Reading an antibody interface with rubrerythrin

The starting design is an antibody Fv modelled against a rubrerythrin diiron-binding domain-containing protein from Eubacteriales. It sits on one face of the target's first helix, with its heavy chain (HC) also reaching the C-terminal loop and its light chain (LC) meeting the N-terminus. All structures and binding effects here are computed, not measured.

Target sequence: MELTNKERILLEDQLKSEYICINKYKAYSAQSVDPEIKYLFDLVAKQEEQHANTIKLLLQQGGFSPPKQQ

Starting design: VH: QVQLVQSGAEVKKPGASVKVSCKASGYTFTDSYMVWVRQAPGQGLEWMGDLNPSFNHGFYSENFKGRVTMTRDTSTSTVYMELSSLRSEDTAVYYCARFNVDKDTLDHWGQGTLVTVSS VL: DIQMTQSPSSLSASVGDRVTITCQASQDIDDDLSWYQQKPGKAPKLLIYYADNLEDGVPSRFSGSGSGQDYTLTISSLQPEDFATYYCLQTYLYPYTFGQGTKLEIK

The two are predicted to dock like this:
Amino acid sequence: MELTNKERILLEDQLKSEYICINKYKAYSAQSVDPEIKYLFDLVAKQEEQHANTIKLLLQQGGFSPPKQQ
Amino acid sequence: QVQLVQSGAEVKKPGASVKVSCKASGYTFTDSYMVWVRQAPGQGLEWMGDLNPSFNHGFYSENFKGRVTMTRDTSTSTVYMELSSLRSEDTAVYYCARFNVDKDTLDHWGQGTLVTVSS
Amino acid sequence: DIQMTQSPSSLSASVGDRVTITCQASQDIDDDLSWYQQKPGKAPKLLIYYADNLEDGVPSRFSGSGSGQDYTLTISSLQPEDFATYYCLQTYLYPYTFGQGTKLEIK
């Protein structure tokens, strides 16, 4: 399946957003004292990692190497 | 106002590498891809690839077979294009151009950098 | 890769003439076509985006038309400053591809 130029740009922009969210939720977990709240932030971070993996797969299927998390 | 200012002309020998810089101003540097286009003397325009400055991530034309690398420095709003294993047919003017995602165009161009490859 | 076939390769015309340059894509590019003017020793300058939209600051004698695979740049009344080479560019799919160029000479 080919991606249009616009689709590639939108997927890379969305991937940037996912990496930002992952880093924020991991930071929130590290700052939390309550173990249930830490667990919740870790869970949400893991869900965002799954979204990022889906976007990377779409880029790869379109013939683009996915950008790495910075 | 958008400006793209490129580094000066280069003279290289075959087998060397060249690194051309393109300093951007007048817009949010990470919001737009930077495209590199070259033009051999008396010839047309050839797309070389582009760089997503958000990730320091480039996608390159197969015509260069891995000889081209594009990078950026966000602190100076500068994009770099490096072409390795230079040949005489790489003699060209090299342009950077900003990709406008709303218009799907190269709406602003640098002044060009002449790279001469001669023995 | 999408091939862009631009014609004619060159032409000569007089001031005041209507000039037409065509660009044919090897597949439908969904109006993702732009036109550029390049004068000797200068960088290209954007004229037309998205097939038929005039870029700000470009004289109204320039216009674009077409869809699908076939696109046209028109200069309605040629001026001396229009001596240049004209290129089309498709940005629908990678790799981006330019037409071969049309050199316009003023008689």

Numbering runs sequentially along each chain, not by an antibody scheme. Binder residues carry HC or LC, and unlabelled residues are the target's. HC CDR2 lies over Glu12, Lys16 and the loop around Pro67, HC CDR3 meets Lys6 and Ile9, and LC CDR3 surrounds Asn5. Each round mutates the parent sequence, meaning the best design so far, and is compared with it.

Round 1 changes HC Phe55 to Glu. The ring packs against Glu12, Leu15, Lys16, Tyr19 and Pro67. How does an acid fare there?

Prediction: The mutation is disfavored by the calculation, and no reliable pose emerges. Although Lys16 offers a positive charge, glutamate probably covers this largely nonpolar patch poorly and may repel Glu12.

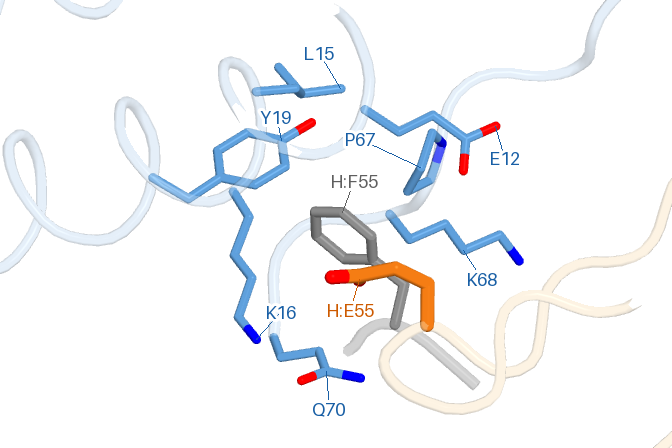
HC Phe55 to Glu near Glu12, Leu15, Lys16, Tyr19 and Pro67, with the old side chain gray, the new one orange and target residues blue. Dashes in these pictures mark polar contacts in a single prediction; the discussion ignores those that don't recur across predictions.

Round 2 combines HC Tyr33 to Val with HC His57 to Lys. The tyrosine rests on Arg8 and Ile9 and hydrogen-bonds to Glu12, while the histidine bonds to Ser65 and lies against Pro67. What follows when both change?

Prediction: The variant ranks far lower and cannot be placed with confidence. Valine lacks tyrosine's reach and hydroxyl, and lysine may fit the loop poorly, but their effects cannot be separated.

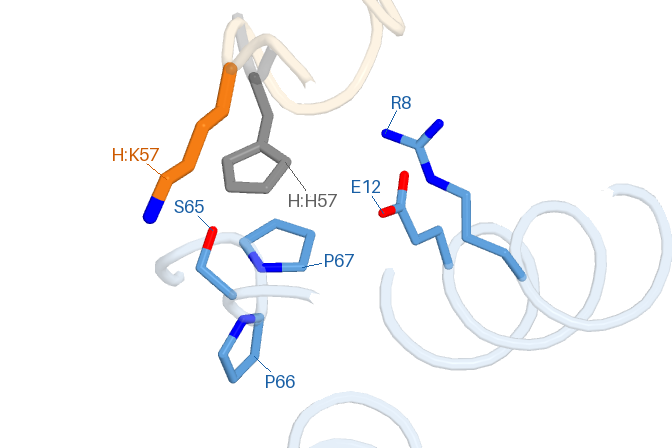
HC His57 to Lys, overlaid on the parent pose, near Arg8, Glu12, Ser65 and Pro67.

Round 3 tries HC Phe55 to His, on the patch formed by Leu15, Tyr19, Pro67 and their neighbors. Can one ring stand in for another?

Prediction: The modelled interaction gets much weaker, leaving the pose uncertain. Histidine is smaller and more polar, so the patch seems to need hydrophobic surface as well as a flat shape.

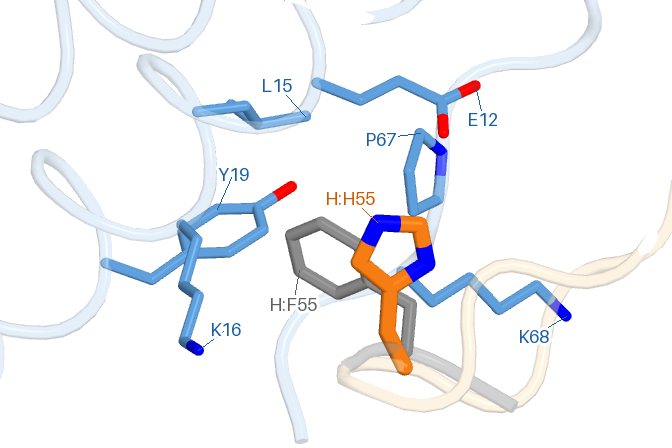
HC Phe55 to His, overlaid on the parent pose, near Leu15, Lys16, Tyr19 and Pro67.

Round 4 changes LC Leu93 to Gln. The leucine leans on Glu2 and Thr4. What does a polar side chain do here?

Prediction: The ranking is essentially unchanged, so the parent sequence stays. Glutamine only grazes Glu2 through Asn5, while HC Phe55 loses touch with Leu15 and LC Tyr94 drops its bond to Asn5. The leucine's packing apparently contributes little.

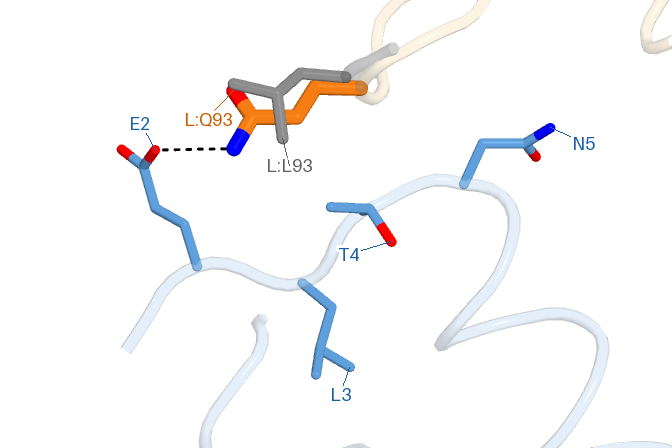
LC Leu93 to Gln beside Glu2, Leu3, Thr4 and Asn5.

Round 5 takes HC His57 to Asn. Histidine packs against Ser65 and Pro67 and hydrogen-bonds to both the side chain and backbone of Ser65. How does an amide compare?

Prediction: It ranks about level and is not adopted. Asparagine keeps only the bond to the Ser65 backbone, which may be the contact that matters most here. Elsewhere, LC Tyr50 gains a bond to Lys6 and LC Tyr94 loses one to Asn5.

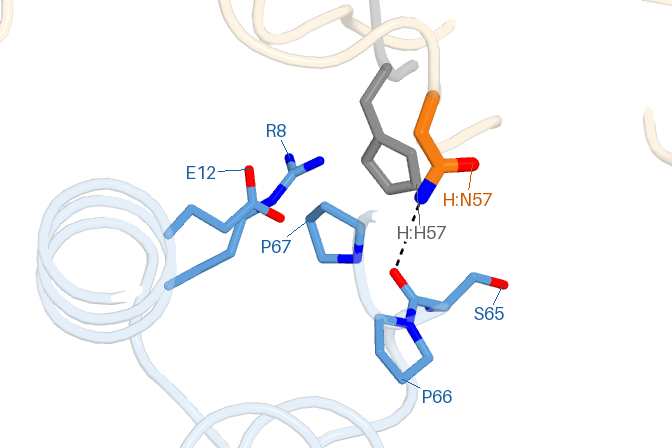
HC His57 to Asn near Ser65, Pro66 and Pro67.

Round 6 changes LC Tyr94 to Arg. Tyrosine hydrogen-bonds to Asn5 and Arg8 and packs against both, as well as Phe64. Does arginine suit these neighbors?

Prediction: The calculation strongly disfavors it and finds no dependable pose. A likely cause is the positive charge placed beside Arg8, along with poorer nonpolar packing against Phe64.

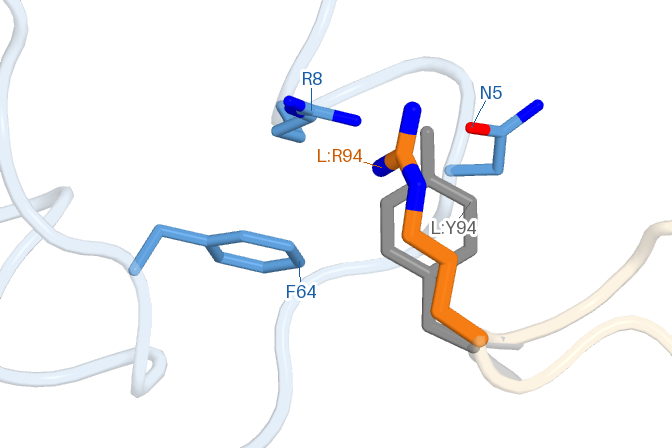
LC Tyr94 to Arg, overlaid on the parent pose, near Asn5, Arg8 and Phe64.

Round 7 pairs HC Phe59 to Tyr with LC Leu93 to Ser. The phenylalanine touches Phe64, and the leucine touches Glu2 and Thr4. Where does this pair land?

Prediction: The modelled interaction hardly changes, and the parent sequence stands. HC Tyr59 keeps Phe64, adds packing on Arg8 and Glu12, and hydrogen-bonds to Glu12 and the Ser65 backbone. LC Ser93 merely brushes the target, and LC Tyr94 loses its Asn5 bond. The gains may be offset by those losses or by the cost of burying a hydroxyl.

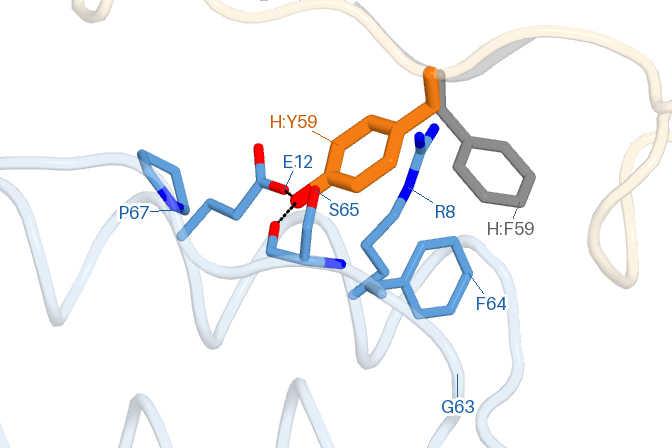
HC Phe59 to Tyr near Arg8, Glu12, Phe64 and Ser65.

Round 8 makes HC Phe55 to Val and LC Leu93 to Gly. One residue covers the patch around Tyr19 and Pro67, and the other meets Glu2 and Thr4. What happens when both shrink?

Prediction: The pair ranks much lower, with no trustworthy pose. Earlier rounds point to the lost ring as the likelier cause, though glycine could also loosen LC CDR3.

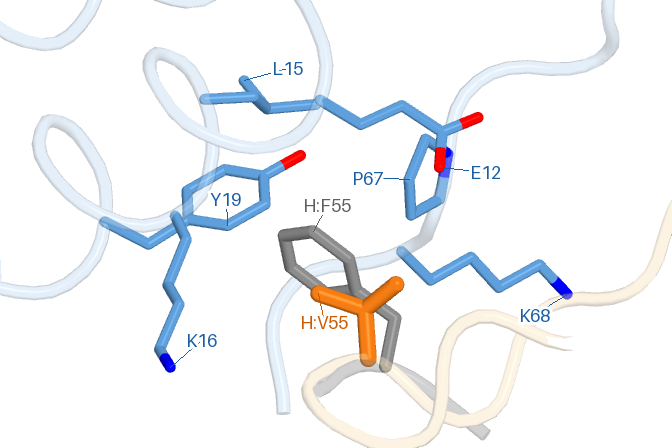
HC Phe55 to Val, overlaid on the parent pose, near Leu15, Lys16, Tyr19 and Pro67.

Round 9 joins HC Asp50 to Pro with LC Tyr96 to Gln. The aspartate forms a salt bridge with Arg8, and the tyrosine packs against and hydrogen-bonds to Asn5. How does the interface respond?

Prediction: The modelled interaction weakens sharply, and the pose is unresolved. Proline cannot make the salt bridge and may distort its strand, but neither mutation is tested alone.

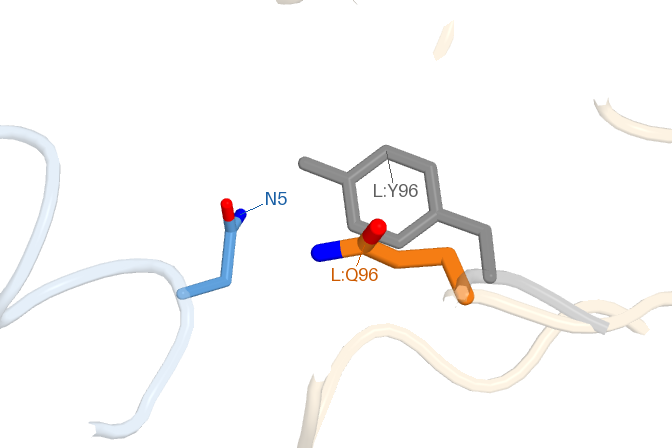
LC Tyr96 to Gln, overlaid on the parent pose, beside Asn5.

Round 10 changes LC Tyr92 to Gln. Its ring rests on Thr4, and its backbone hydrogen-bonds to the backbone of Asn5. How much does the side chain matter?

Prediction: The calculation is about neutral, so the mutation is left behind. The Thr4 packing goes, but the backbone bond survives, and new bonds link HC Asp104 to Asn5 and LC Tyr50 to Lys6. This position probably works mainly through its backbone.

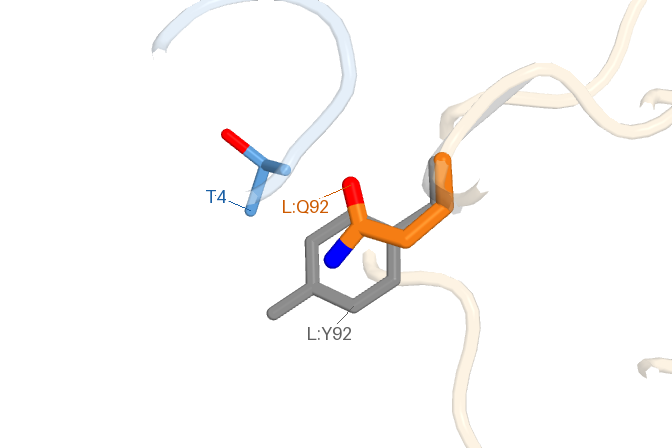
LC Tyr92 to Gln beside Thr4.

Round 11 introduces LC Leu93 to Lys and LC Tyr96 to Asp. The leucine lies against Glu2 and Thr4, while the tyrosine packs on and bonds to Asn5. What do these charges bring?

Prediction: The pair is strongly favored by the calculation and becomes the parent sequence. LC Lys93 keeps the packing, forms a salt bridge with Glu2 and bonds to Asn5 through its backbone. LC Asp96 retains a hydrogen bond to Asn5. LC Tyr50 now bonds to Lys6, LC Tyr94 trades its side-chain bond to Asn5 for a backbone one, and HC Phe55 leaves Glu12. Charge pairing with Glu2 is a plausible contributor, but the credit belongs to both mutations together.

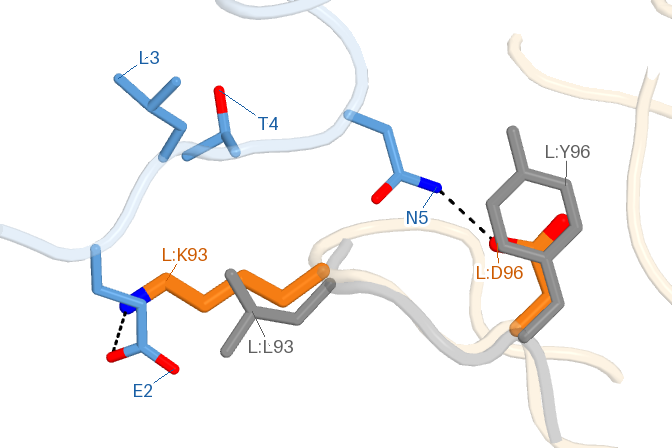
LC Leu93 to Lys and LC Tyr96 to Asp near Glu2, Leu3, Thr4 and Asn5.

Round 12 changes HC Asn52 to Asp on this new parent sequence. The asparagine hydrogen-bonds to Glu12. Is an acid of the same shape equivalent?

Prediction: It ranks lower. Aspartate puts negative charge close to Glu12 in place of a hydrogen-bond donor, which probably causes repulsion. HC Ser54 also loses its bond to Lys16.

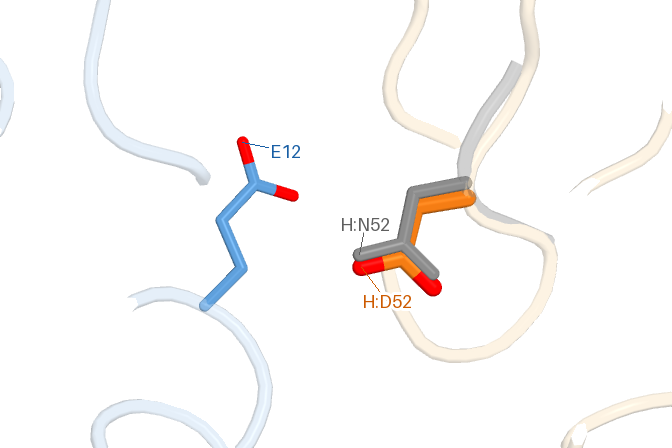
HC Asn52 to Asp beside Glu12.

Round 13 tries HC His57 to Trp, where histidine bonds to Ser65 and packs against Pro67. What does a larger ring do?

Prediction: The modelled interaction gets weaker. Tryptophan bonds to Glu12 and packs on Pro66 and Pro67, but gives up Ser65. HC Phe55 regains Glu12, while backbone bonds from HC Phe55 to Gln70 and LC Lys93 to Asn5 disappear. The new contacts seem not to repay these losses.

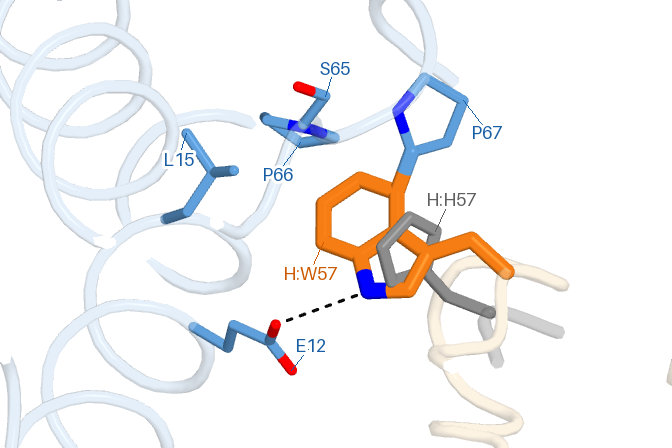
HC His57 to Trp near Glu12, Ser65, Pro66 and Pro67.

Round 14 changes HC Asn56 to Tyr. The asparagine only skims Gln70. How does more bulk play out at this edge?

Prediction: The calculation disfavors it. Tyrosine packs against Lys68 and HC Phe55 regains Glu12, but the same backbone bonds to Gln70 and Asn5 are lost. The ring may nudge the binder out of its preferred position.

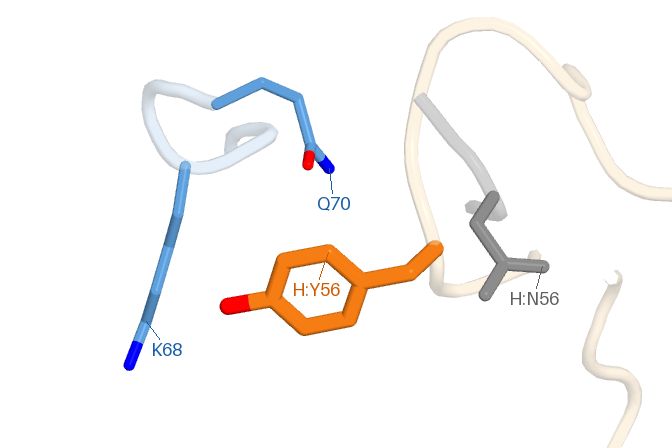
HC Asn56 to Tyr near Lys68 and Gln70.

Round 15 takes HC Asn52 to Ser, replacing the amide that bonds to Glu12. Can a hydroxyl do the same job?

Prediction: This variant ranks below the parent sequence. Serine scarcely reaches Glu12, although HC Phe55 packs there again. Together with the aspartate result, this suggests a need for a donor long enough to reach the carboxylate.

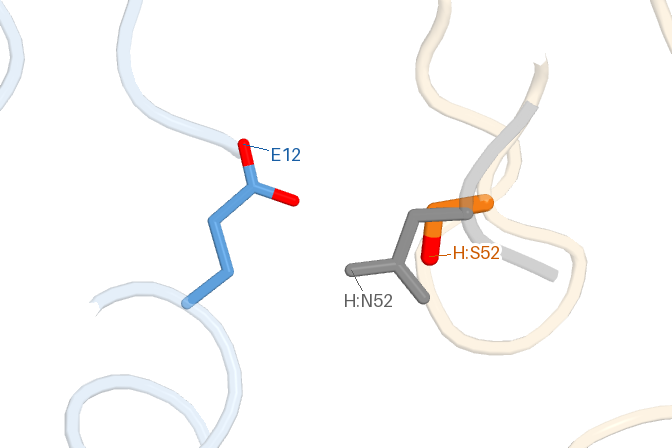
HC Asn52 to Ser beside Glu12.

Round 16 combines HC Phe55 to Leu with LC Tyr50 to Phe. The phenylalanine packs on Lys16, Tyr19 and Pro67, with a backbone bond to Gln70, and the tyrosine bonds to Lys6. How do these conservative swaps fare?

Prediction: They are heavily disfavored. HC Leu55 still covers the patch and touches Glu12 but lacks the Gln70 bond, and LC Phe50 makes no lasting contact. HC Ser54 loses its Lys16 bond, while HC His57 gains one to Glu12. Either the lost ring or the lost hydroxyl could be responsible, or both.

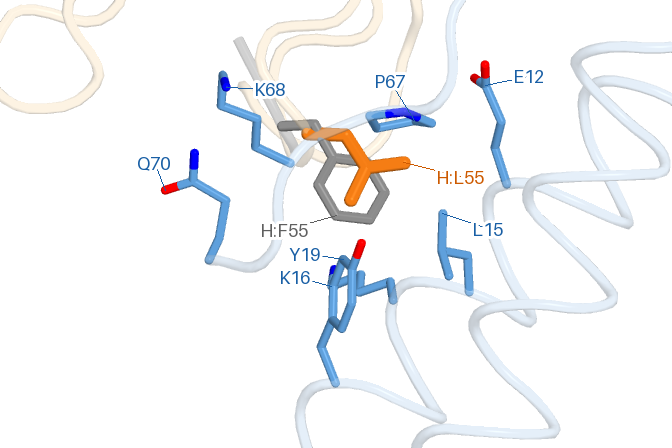
HC Phe55 to Leu near Glu12, Lys16, Tyr19, Pro67 and Gln70.

Round 17 changes HC His57 to Phe, at the residue that bonds to Ser65 and rests on Pro67. How does a nonpolar ring compare?

Prediction: The modelled interaction weakens. Phenylalanine packs against both residues but cannot hydrogen-bond. Since asparagine keeps the Ser65 backbone bond and holds level, while tryptophan and phenylalanine lose it and fall, that bond appears more valuable than ring packing.

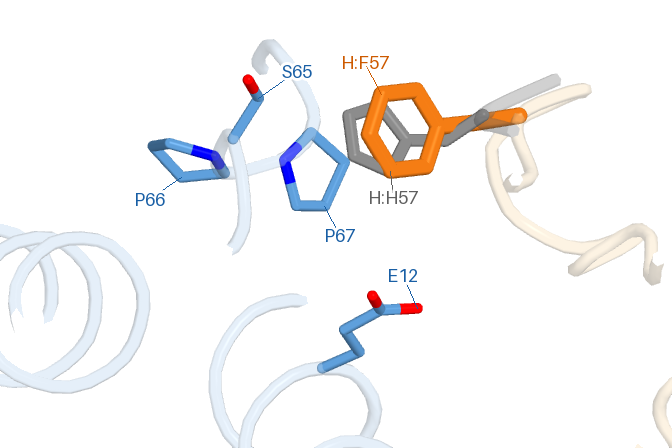
HC His57 to Phe near Ser65, Pro66 and Pro67.

Round 18 makes LC Tyr94 to Leu. Tyrosine packs against Asn5, Arg8 and Phe64, bonding to Arg8 and, through its backbone, to Asn5. What does an aliphatic side chain do here?

Prediction: It ranks higher and is carried forward. Leucine keeps the packing without those hydrogen bonds. LC Thr91 and LC Lys93 also lose backbone bonds to Asn5, and LC Lys93 stops packing on Glu2 but keeps its salt bridge. These contacts do not explain the gain, though a compact nonpolar group may simply fit better, consistent with arginine's poor showing.

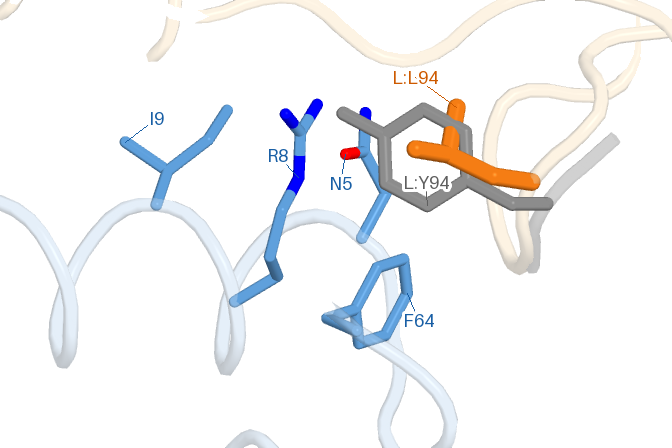
LC Tyr94 to Leu near Asn5, Arg8, Ile9 and Phe64.

The best design overall carries LC Leu93 to Lys, LC Tyr94 to Leu and LC Tyr96 to Asp. It ranks far above the start, and its predicted interface is moderately confident.

Final design: VH: QVQLVQSGAEVKKPGASVKVSCKASGYTFTDSYMVWVRQAPGQGLEWMGDLNPSFNHGFYSENFKGRVTMTRDTSTSTVYMELSSLRSEDTAVYYCARFNVDKDTLDHWGQGTLVTVSS VL: DIQMTQSPSSLSASVGDRVTITCQASQDIDDDLSWYQQKPGKAPKLLIYYADNLEDGVPSRFSGSGSGQDYTLTISSLQPEDFATYYCLQTYKLPDTFGQGTKLEIK

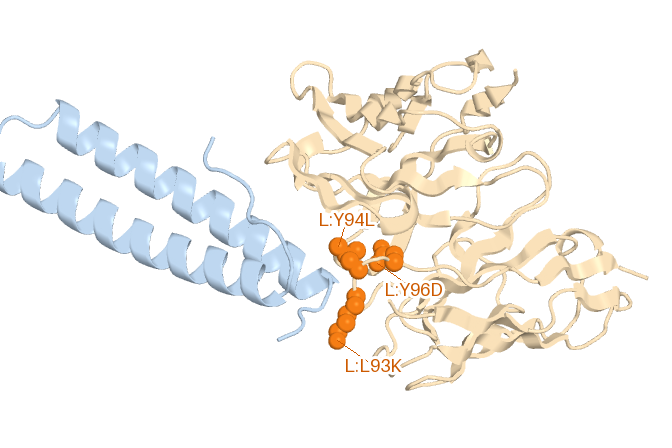
The whole final complex, with the target pale blue, the binder pale orange and the side chains that differ from the start as orange spheres.

For this target, the predictions favor a hydrophobic ring at HC Phe55 over Leu15, Lys16, Tyr19 and Pro67, a neutral amide at HC Asn52 facing Glu12, and histidine or asparagine at HC position 57 to bond with the Ser65 backbone. The final model also keeps HC Tyr33 on Arg8, Ile9 and Glu12, HC Phe99 and HC Val101 on Ile9, and salt bridges from HC Asp50 to Arg8 and HC Asp104 to Lys6, though none is tested in isolation.

On the light chain, they favor LC Leu94 against Arg8 and Phe64, and LC Lys93 opposite Glu2 in combination with LC Asp96, whose own Asn5 bond is not evident in the final model. LC position 92 appears to need mainly its backbone bond to Asn5. The predictions argue against like charges beside Glu12 or Arg8, smaller or polar replacements for HC Phe55, and bulky rings at HC positions 56 and 57.